# Editing a nanobody against a NIPSNAP family protein

A tryptophan set among the alanines of a helix marks this site on a NIPSNAP family protein from Phenylobacterium sp. Every structure and outcome here is a prediction, with no measured affinity behind it.

Target sequence: MIYELRIYEPVEGRTEALRDRLLNRAMPMMPDHRIEVVAAFTPTPDDGRVVYLCRFEDEDARAAAWAAFAADPRWKSLREETEVDGPLIKTMASTLMRSALSGADKF

Starting nanobody: EVQLQASGGGFVQPGGSLRLSCAASGYTKNLKLIGWFRQAPGKEREFVSAISLRGGGSTYYADSVKGRFTISRDNSKNTVYLQMNSLRAEDTATYYCAPVDADFDADGDLYEKYWGQGTQVTVSS

Folding the sequences together gives this model.
């Protein structure tokens, strides 16, 4: 098992649009492509970012899953629709991780 | 730089079979996964299948083709195959093979420079 922590910084003024697209529209498509979202968060204090944690069997499974999602016509249409006036994401960070616990993860 | 060339397309009746080939040439040392994608007229490209070139060769399939298509590799020939069985009209598309980069960001577009020319598969009665 590997984990991926993804952190999106919104374009100024686009926080709600970014969070709505990610949490309510894109994430429901992710199980179709074997992307398991184990948790999602907003920071405290709230600076507009959104943070979510994914889990995959290994790095190859991760690469195949994101390729399948990126090629989904529903996702392509959603991104085009929501970015008519420019992008929603200013920066994105991704960190691949393995569990540091000796037992099963709590997720 | 790596180059991937798809071939083996053709015309086939529903229920028929075809085998596609993806030949890799150039610098292949960092090539970890190869994926098949397809694009029907008037539609966006979609994922079909992928195979790891590492370890035991793990395979991945879109739900729409699982059980009907089989991806395989021949590392001695730097070639990946897609055996397509039980073909249906909705499988009609241009098929492309491309590297699936580990650094690929799903929020970005797939790199167009890796798509090359595809191979046409037409399933018609």
């Amino acid at each position: 098992m590997i984990y991926e922590l993804r952190i999106y910084e919104p374009v100024e003024g686009r926080t709600e649009a970014l969070r709505d697209r990610l949490l309510n529209r894109a994430m429901p498509m992710m199980p179709d492509h074997r992307i398991e979202v184990v948790a999602a968060f907003t920071p405290t204090p709230d600076d507009g970012r959104v943070v979510y944690l994914c889990r995959f069997e290994d790095e190859d499974a991760r690469a195949a899953a994101w390729a399948a999602f990126a090629a989904d016509p529903r996702w392509k249409s959603l991104r085009e629709e929501t970015e008519v006036d420019g992008p929603l994401i200013k920066t994105m960070a991704s960190t691949l991780m393995r569990s540091a616990l000796s037992g099963a993860d709590k997720f | 730089e790596v180059q991937l060339q798809a071939s083996g397309g053709g015309f086939v009746q529903p229920g028929g079979s075809l085998r596609l080939s993806c030949a890799a040439s150039g610098y292949t040392k960092n090539l970890k996964l190869i994926g098949w994608f397809r694009q029907a007229p008037g539609k966006e490209r979609e994922f079909v299948s992928a195979i790891s070139l590492r370890g035991g060769g793990s395979t991945y399939y879109a739900d729409s083709v699982k059980g009907r298509f089989t991806i395989s590799r021949d590392n001695s020939k730097n070639t990946v195959y897609l055996q397509m069985n039980s073909l249906r009209a909705e499988d009609t598309a241009t098929y492309y093979c491309a590297p699936v980069d580990a650094d690929f960001d799903a929020d970005g577009d797939l790199y167009e420079k890796y798509w090359g020319q595809g191979t046409q598969v037409t399933v018609s009665s």

Numbering runs sequentially along each chain and follows no antibody scheme. Initially, the binder's framework, CDR1 and CDR2 lie along the target's helical stretch from Asp60 to Lys76, while CDR3 reaches target Trp66, Arg79 and Met92. Each variant is built on, and compared with, the incumbent, the best design so far.

## 1. S52P

Ser52 in the binder's CDR2 rests against target Asp60 and hydrogen-bonds to it. S52P is predicted to be very harmful, and no reliable pose emerges. Proline removes the hydroxyl and constrains the backbone, either of which could be responsible.

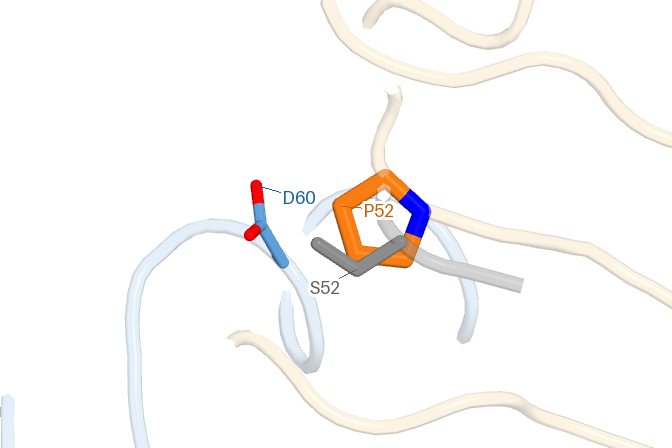
S52P beside target Asp60, with the old side chain gray, the new one orange and the target blue. These views use one predicted model apiece and draw its polar contacts as dashes; some don't hold up in repeat predictions, and the text doesn't count them.

## 2. V100I and F104V

Both edits fall in CDR3, where Val100 touches target Ala63 and Phe104 covers target Trp66, Ala67 and Ala70. The modelled interface improves, and both are carried forward. Ile100 spans target Ala63 and Ala67, while Val104 has no stable contact. Better coverage of the alanines may explain the gain, though neither edit is isolated.

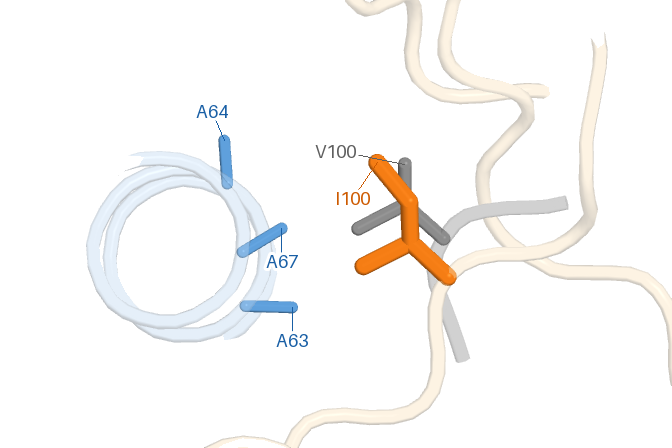
V100I with target Ala63, Ala64 and Ala67.

## 3. K32R and A106P

Binder Lys32 in CDR1 has no regular partner, and Ala106 in CDR3 only grazes target Arg6 and Trp75. The variant comes out ahead in the prediction and becomes the incumbent.

Arg32 forms a salt bridge with target Asp60. Pro106 nestles against target Arg6, Trp66 and Phe69, with backbone hydrogen bonds to Trp75 and Arg79. Binder Val104 now meets the helix too, suggesting that proline settles the loop, but either edit could contribute.

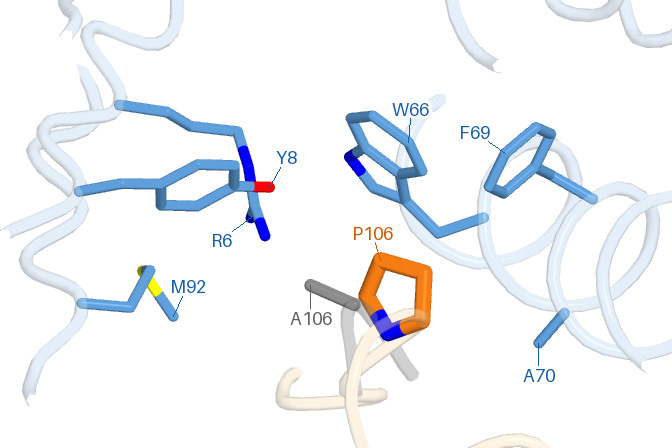
A106P among target Arg6, Trp66 and Phe69.

## 4. L33V and I100L

Binder Leu33 leans on target Asp60, and Ile100 on target Ala63 and Ala67. Editing both is predicted to weaken binding greatly. The variant cannot be placed with confidence; since both positions stay aliphatic, side-chain shape may be the cause.

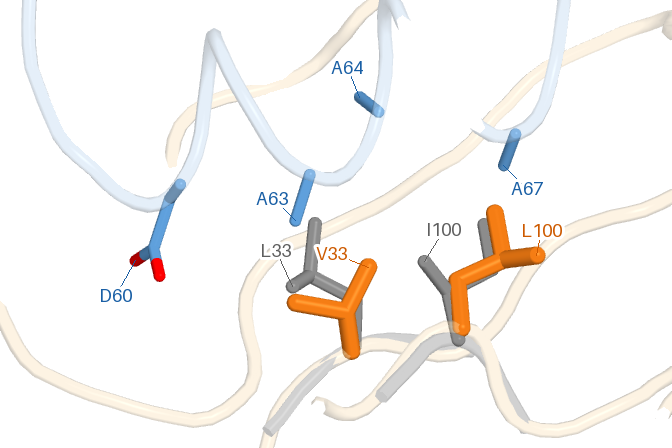
L33V and I100L laid onto the earlier pose, near target Asp60, Ala63 and Ala67.

## 5. I100L and Y111I

Binder Ile100 and Tyr111 share target Ala67, with Ile100 also reaching Ala63. The modelled interface deteriorates sharply. Both replacements still touch target Ala67, but Leu100 misses Ala63, and binder Asp107 loses its bonds to target Arg6 and Tyr8. Isoleucine's branching may fit better, although Y111I could share the blame.

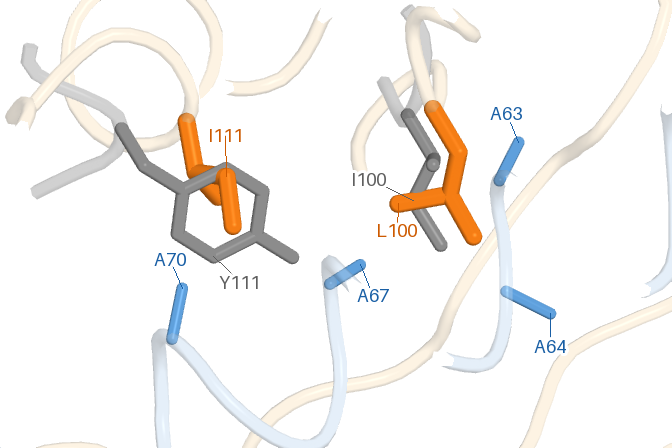
I100L and Y111I with target Ala63, Ala67 and Ala70.

## 6. R32K and D109Y

These edits replace two salt-bridging binder residues: Arg32, paired with target Asp60, and Asp109, paired with target Arg79. The variant falls far behind in the prediction. Tyr109 still touches and hydrogen-bonds to target Arg79, whereas Lys32 finds no lasting partner. Arginine's broad guanidinium group may engage the carboxylate in a way lysine cannot here.

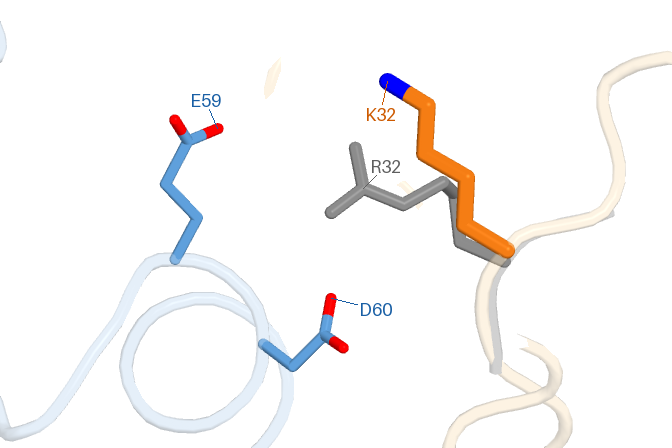
R32K near target Glu59 and Asp60.

## 7. S52D and V104T

Binder Ser52 hydrogen-bonds to target Asp60, while Val104 lies against target Ala63, Trp66 and Ala67. The pair of edits is predicted to be very harmful, leaving no dependable pose. Plausibly, aspartate repels target Asp60 and threonine brings a hydroxyl into a nonpolar patch.

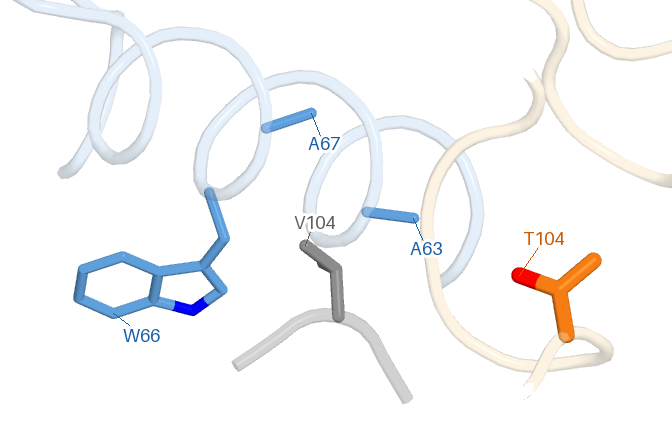
V104T laid onto the earlier pose, with target Ala63, Trp66 and Ala67.

## 8. R32N and P106L

Binder Arg32 pairs with target Asp60, and Pro106 sits against target Arg6, Trp66 and Phe69. The modelled interface deteriorates badly. Asn32 makes no steady contact, and Leu106 shifts to target Tyr8, keeping the backbone bond to Arg79 but not Trp75. Both the lost bridge and the lost ring packing could matter.

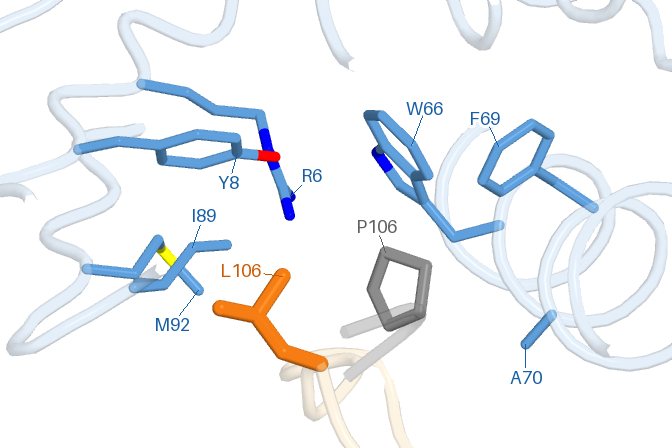
P106L with target Arg6, Tyr8, Trp66 and Phe69.

## 9. D107G and D109G

Binder Asp107 forms a salt bridge with target Arg6, hydrogen-bonds to Tyr8 and touches Ile89; binder Asp109 pairs with target Arg79. The two glycines are predicted to weaken binding substantially. Gly107 merely brushes target Arg79, and Gly109 holds no contact. Besides removing both bridges, the edits probably loosen the loop.

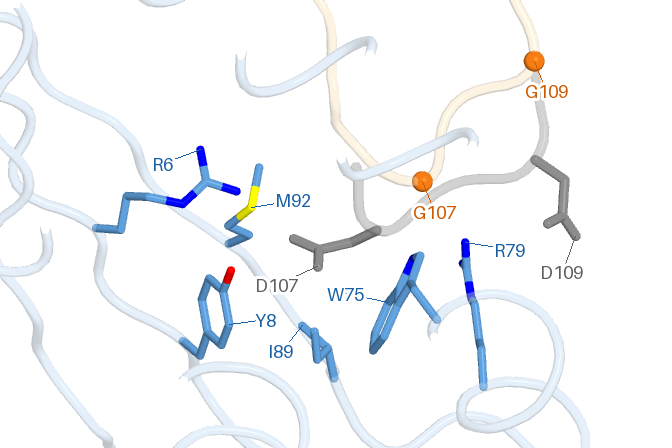
D107G and D109G near target Arg6, Tyr8 and Arg79.

## 10. G108T and E112F

Binder Gly108 makes a backbone hydrogen bond to target Arg79, while Glu112 has no consistent partner. Together the edits are predicted to be helpful, and both join the incumbent. Thr108 only skims target Arg79, but binder Phe112 and Pro106 now meet target Ala70. The added nonpolar contact may outweigh the lost bond.

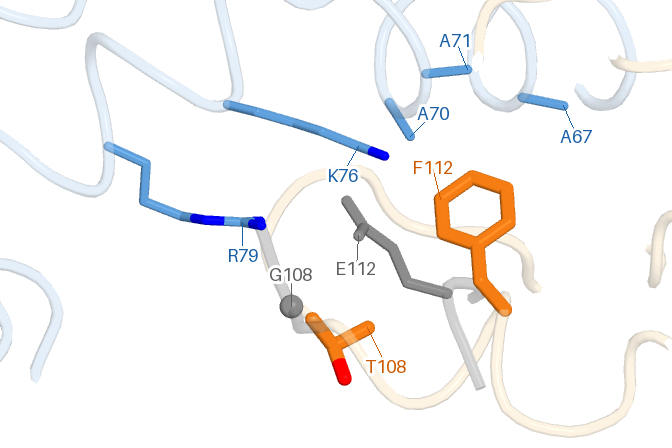
G108T and E112F with target Ala70, Ala71 and Arg79.

## 11. R54E and P106R

Binder Arg54 has no stable contact in the incumbent, and Pro106 rests on target Trp66, Phe69 and Ala70. The variant comes out far behind in the prediction. Glu54 is likewise unengaged, while Arg106 loses the proline's contacts and approaches target Arg21. Lost packing and charge repulsion are likely contributors.

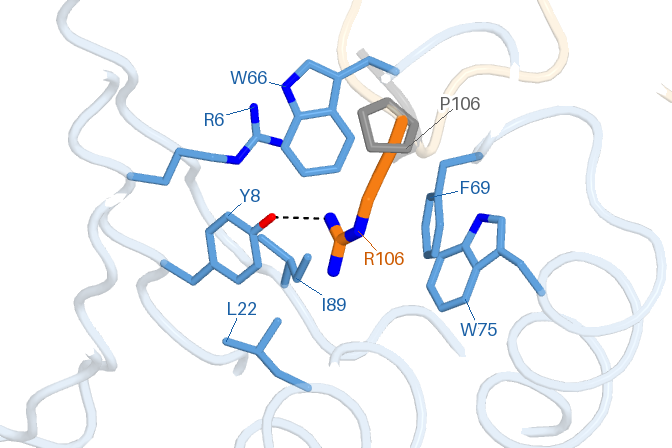
P106R among target Arg6, Trp66, Phe69 and Trp75.

## 12. P106L

This edit alone replaces binder Pro106, which touches target Trp66, Phe69 and Ala70 and has backbone bonds to Trp75 and Arg79. It is predicted to be very harmful. Leu106 keeps only target Trp66 and Ala70, and binder Asp107 trades its bonds to target Arg6 and Tyr8 for Arg79. Proline thus appears to position its neighbour as well as filling space.

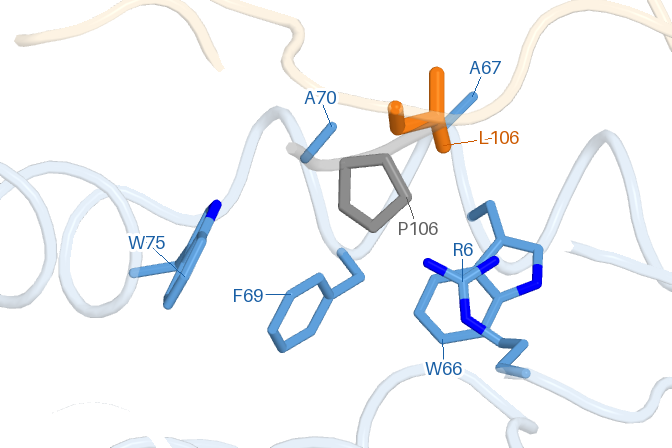
P106L beside target Trp66, Phe69, Ala70 and Trp75.

## 13. D105L and D107W

Binder Asp105 and Asp107 both pair with target Arg6, and Asp107 also meets target Tyr8 and Ile89. With these edits the modelled interface deteriorates severely. Leu105 hardly reaches target Arg6, and Trp107 lies on target Met92. Hydrophobic bulk seems a poor substitute for carboxylates around this arginine.

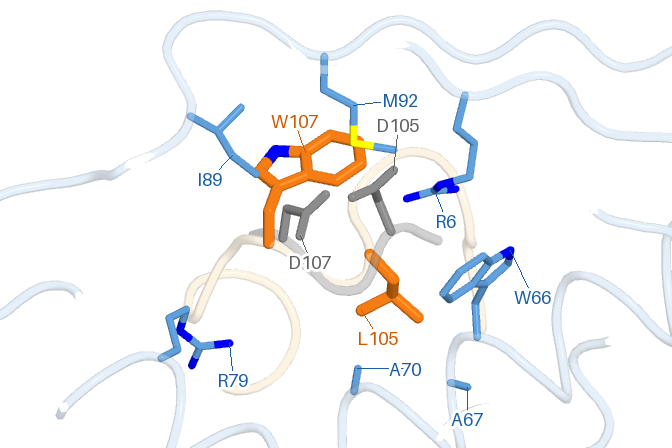
D105L and D107W with target Arg6, Ile89 and Met92.

## 14. D109S

Binder Asp109 forms a salt bridge with target Arg79. D109S is predicted to be harmless, leaving the result about level, and the incumbent keeps aspartate. Ser109 scarcely contacts the arginine, so this bridge looks dispensable. That points toward D107G in variant 9, although glycine at 109 may carry its own cost.

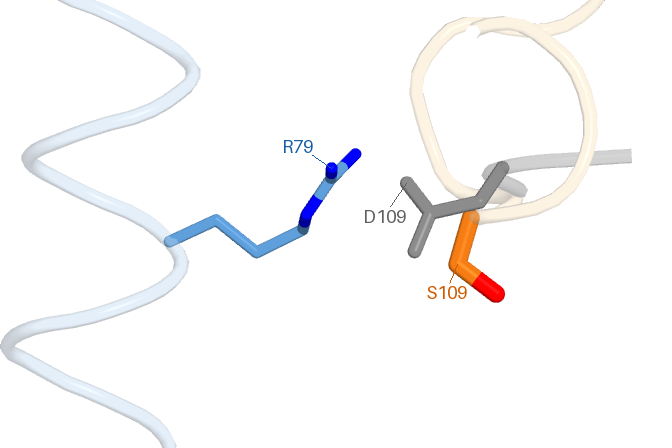
D109S beside target Arg79.

## 15. D101Y

Binder Asp101 makes only glancing contact with target Ala63. D101Y comes out ahead in the prediction and is kept. Tyr101 is just as peripheral, so its own contacts do not explain the gain. Binder Arg32 and Leu33 gain packing against target Asp60 and Ala63 respectively, which suggests an indirect effect.

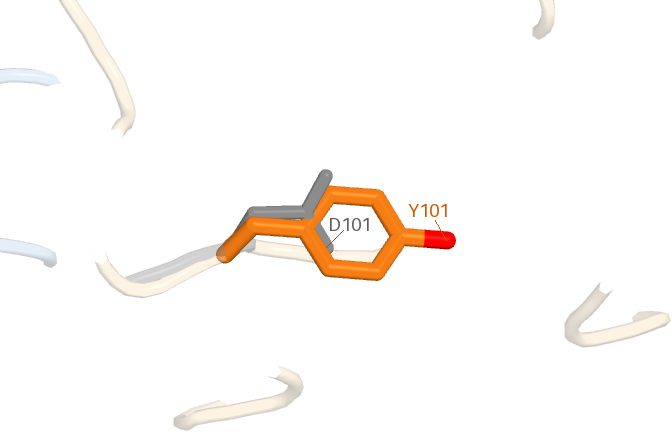
D101Y, with no target residue close enough to be drawn.

## 16. V104F and D107L

Binder Val104 touches target Ala63, Trp66 and Ala67, while Asp107 bonds to target Arg6 and Tyr8. The edits are predicted to weaken binding. Phe104 covers target Trp66, Ala67 and Ala70, and Leu107 fits against target Tyr8, Trp75, Ile89 and Met92. This packing apparently fails to repay the lost polar bonds.

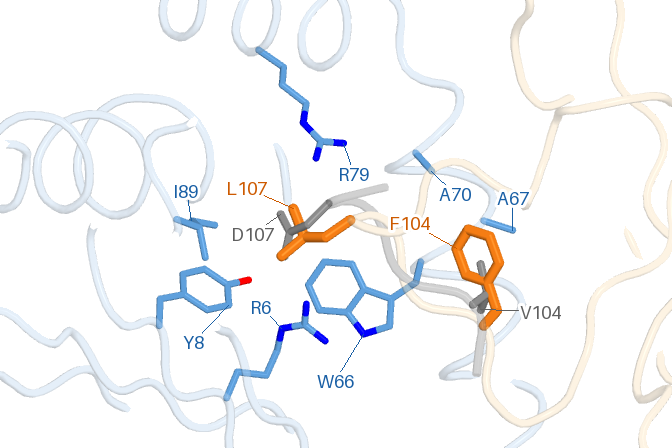
V104F and D107L with target Arg6, Tyr8, Trp66 and Ile89.

## 17. R32L and I100R

Binder Arg32 now bridges target Glu59 and Asp60, and Ile100 covers target Ala63 and Ala67. The variant lands far behind in the prediction, without a trustworthy pose. The likely problem is a double mismatch, with leucine facing acids and arginine facing methyl groups.

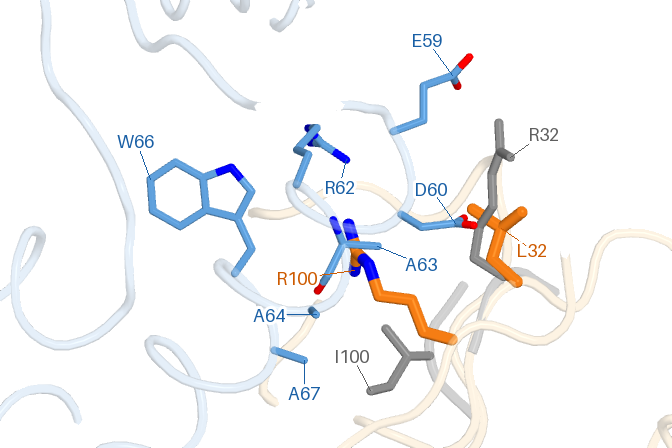
R32L and I100R laid onto the earlier pose, near target Glu59, Asp60, Ala63 and Ala67.

## What this target wants

The best design is variant 15, which carries K32R, V100I, D101Y, F104V, A106P, G108T and E112F. It comes out far ahead of the start in the prediction, with a confidently modelled interface.

Final sequence: EVQLQASGGGFVQPGGSLRLSCAASGYTKNLRLIGWFRQAPGKEREFVSAISLRGGGSTYYADSVKGRFTISRDNSKNTVYLQMNSLRAEDTATYYCAPIYADVDPDTDLYFKYWGQGTQVTVSS

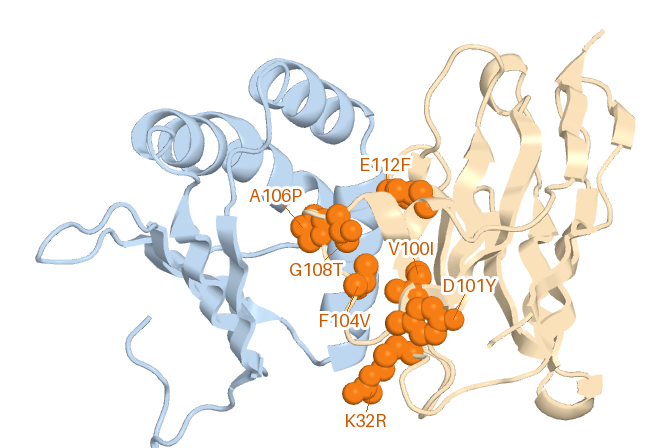
The whole final complex, with the target pale blue, the binder pale orange and side chains that differ from the start as orange spheres.

At the acidic end of the target helix, the predictions favor binder Arg32 opposite Glu59 and Asp60, with the small, neutral binder Ser52 hydrogen-bonding to Asp60. Along the target's alanines and Trp66, they favor closely fitting nonpolar side chains: binder Leu33, Ile100, Val104 and Phe112, supported by framework Phe37, Phe47 and Tyr60. Most of these preferences rest on paired edits, and the framework positions are untested.

Further along CDR3, the predictions favor proline at 106 against the target's aromatic rings, flanked by aspartates at 105 and 107 for target Arg6. Tyrosine at binder position 101 is predicted to help, perhaps indirectly, and 109 tolerates serine.

The predictions disfavor proline at 52 and leucine at 106, each tested alone. Paired edits also argue against replacing binder Arg32, putting an acid at 52, using leucine or arginine at 100, or giving up the carboxylate at 107.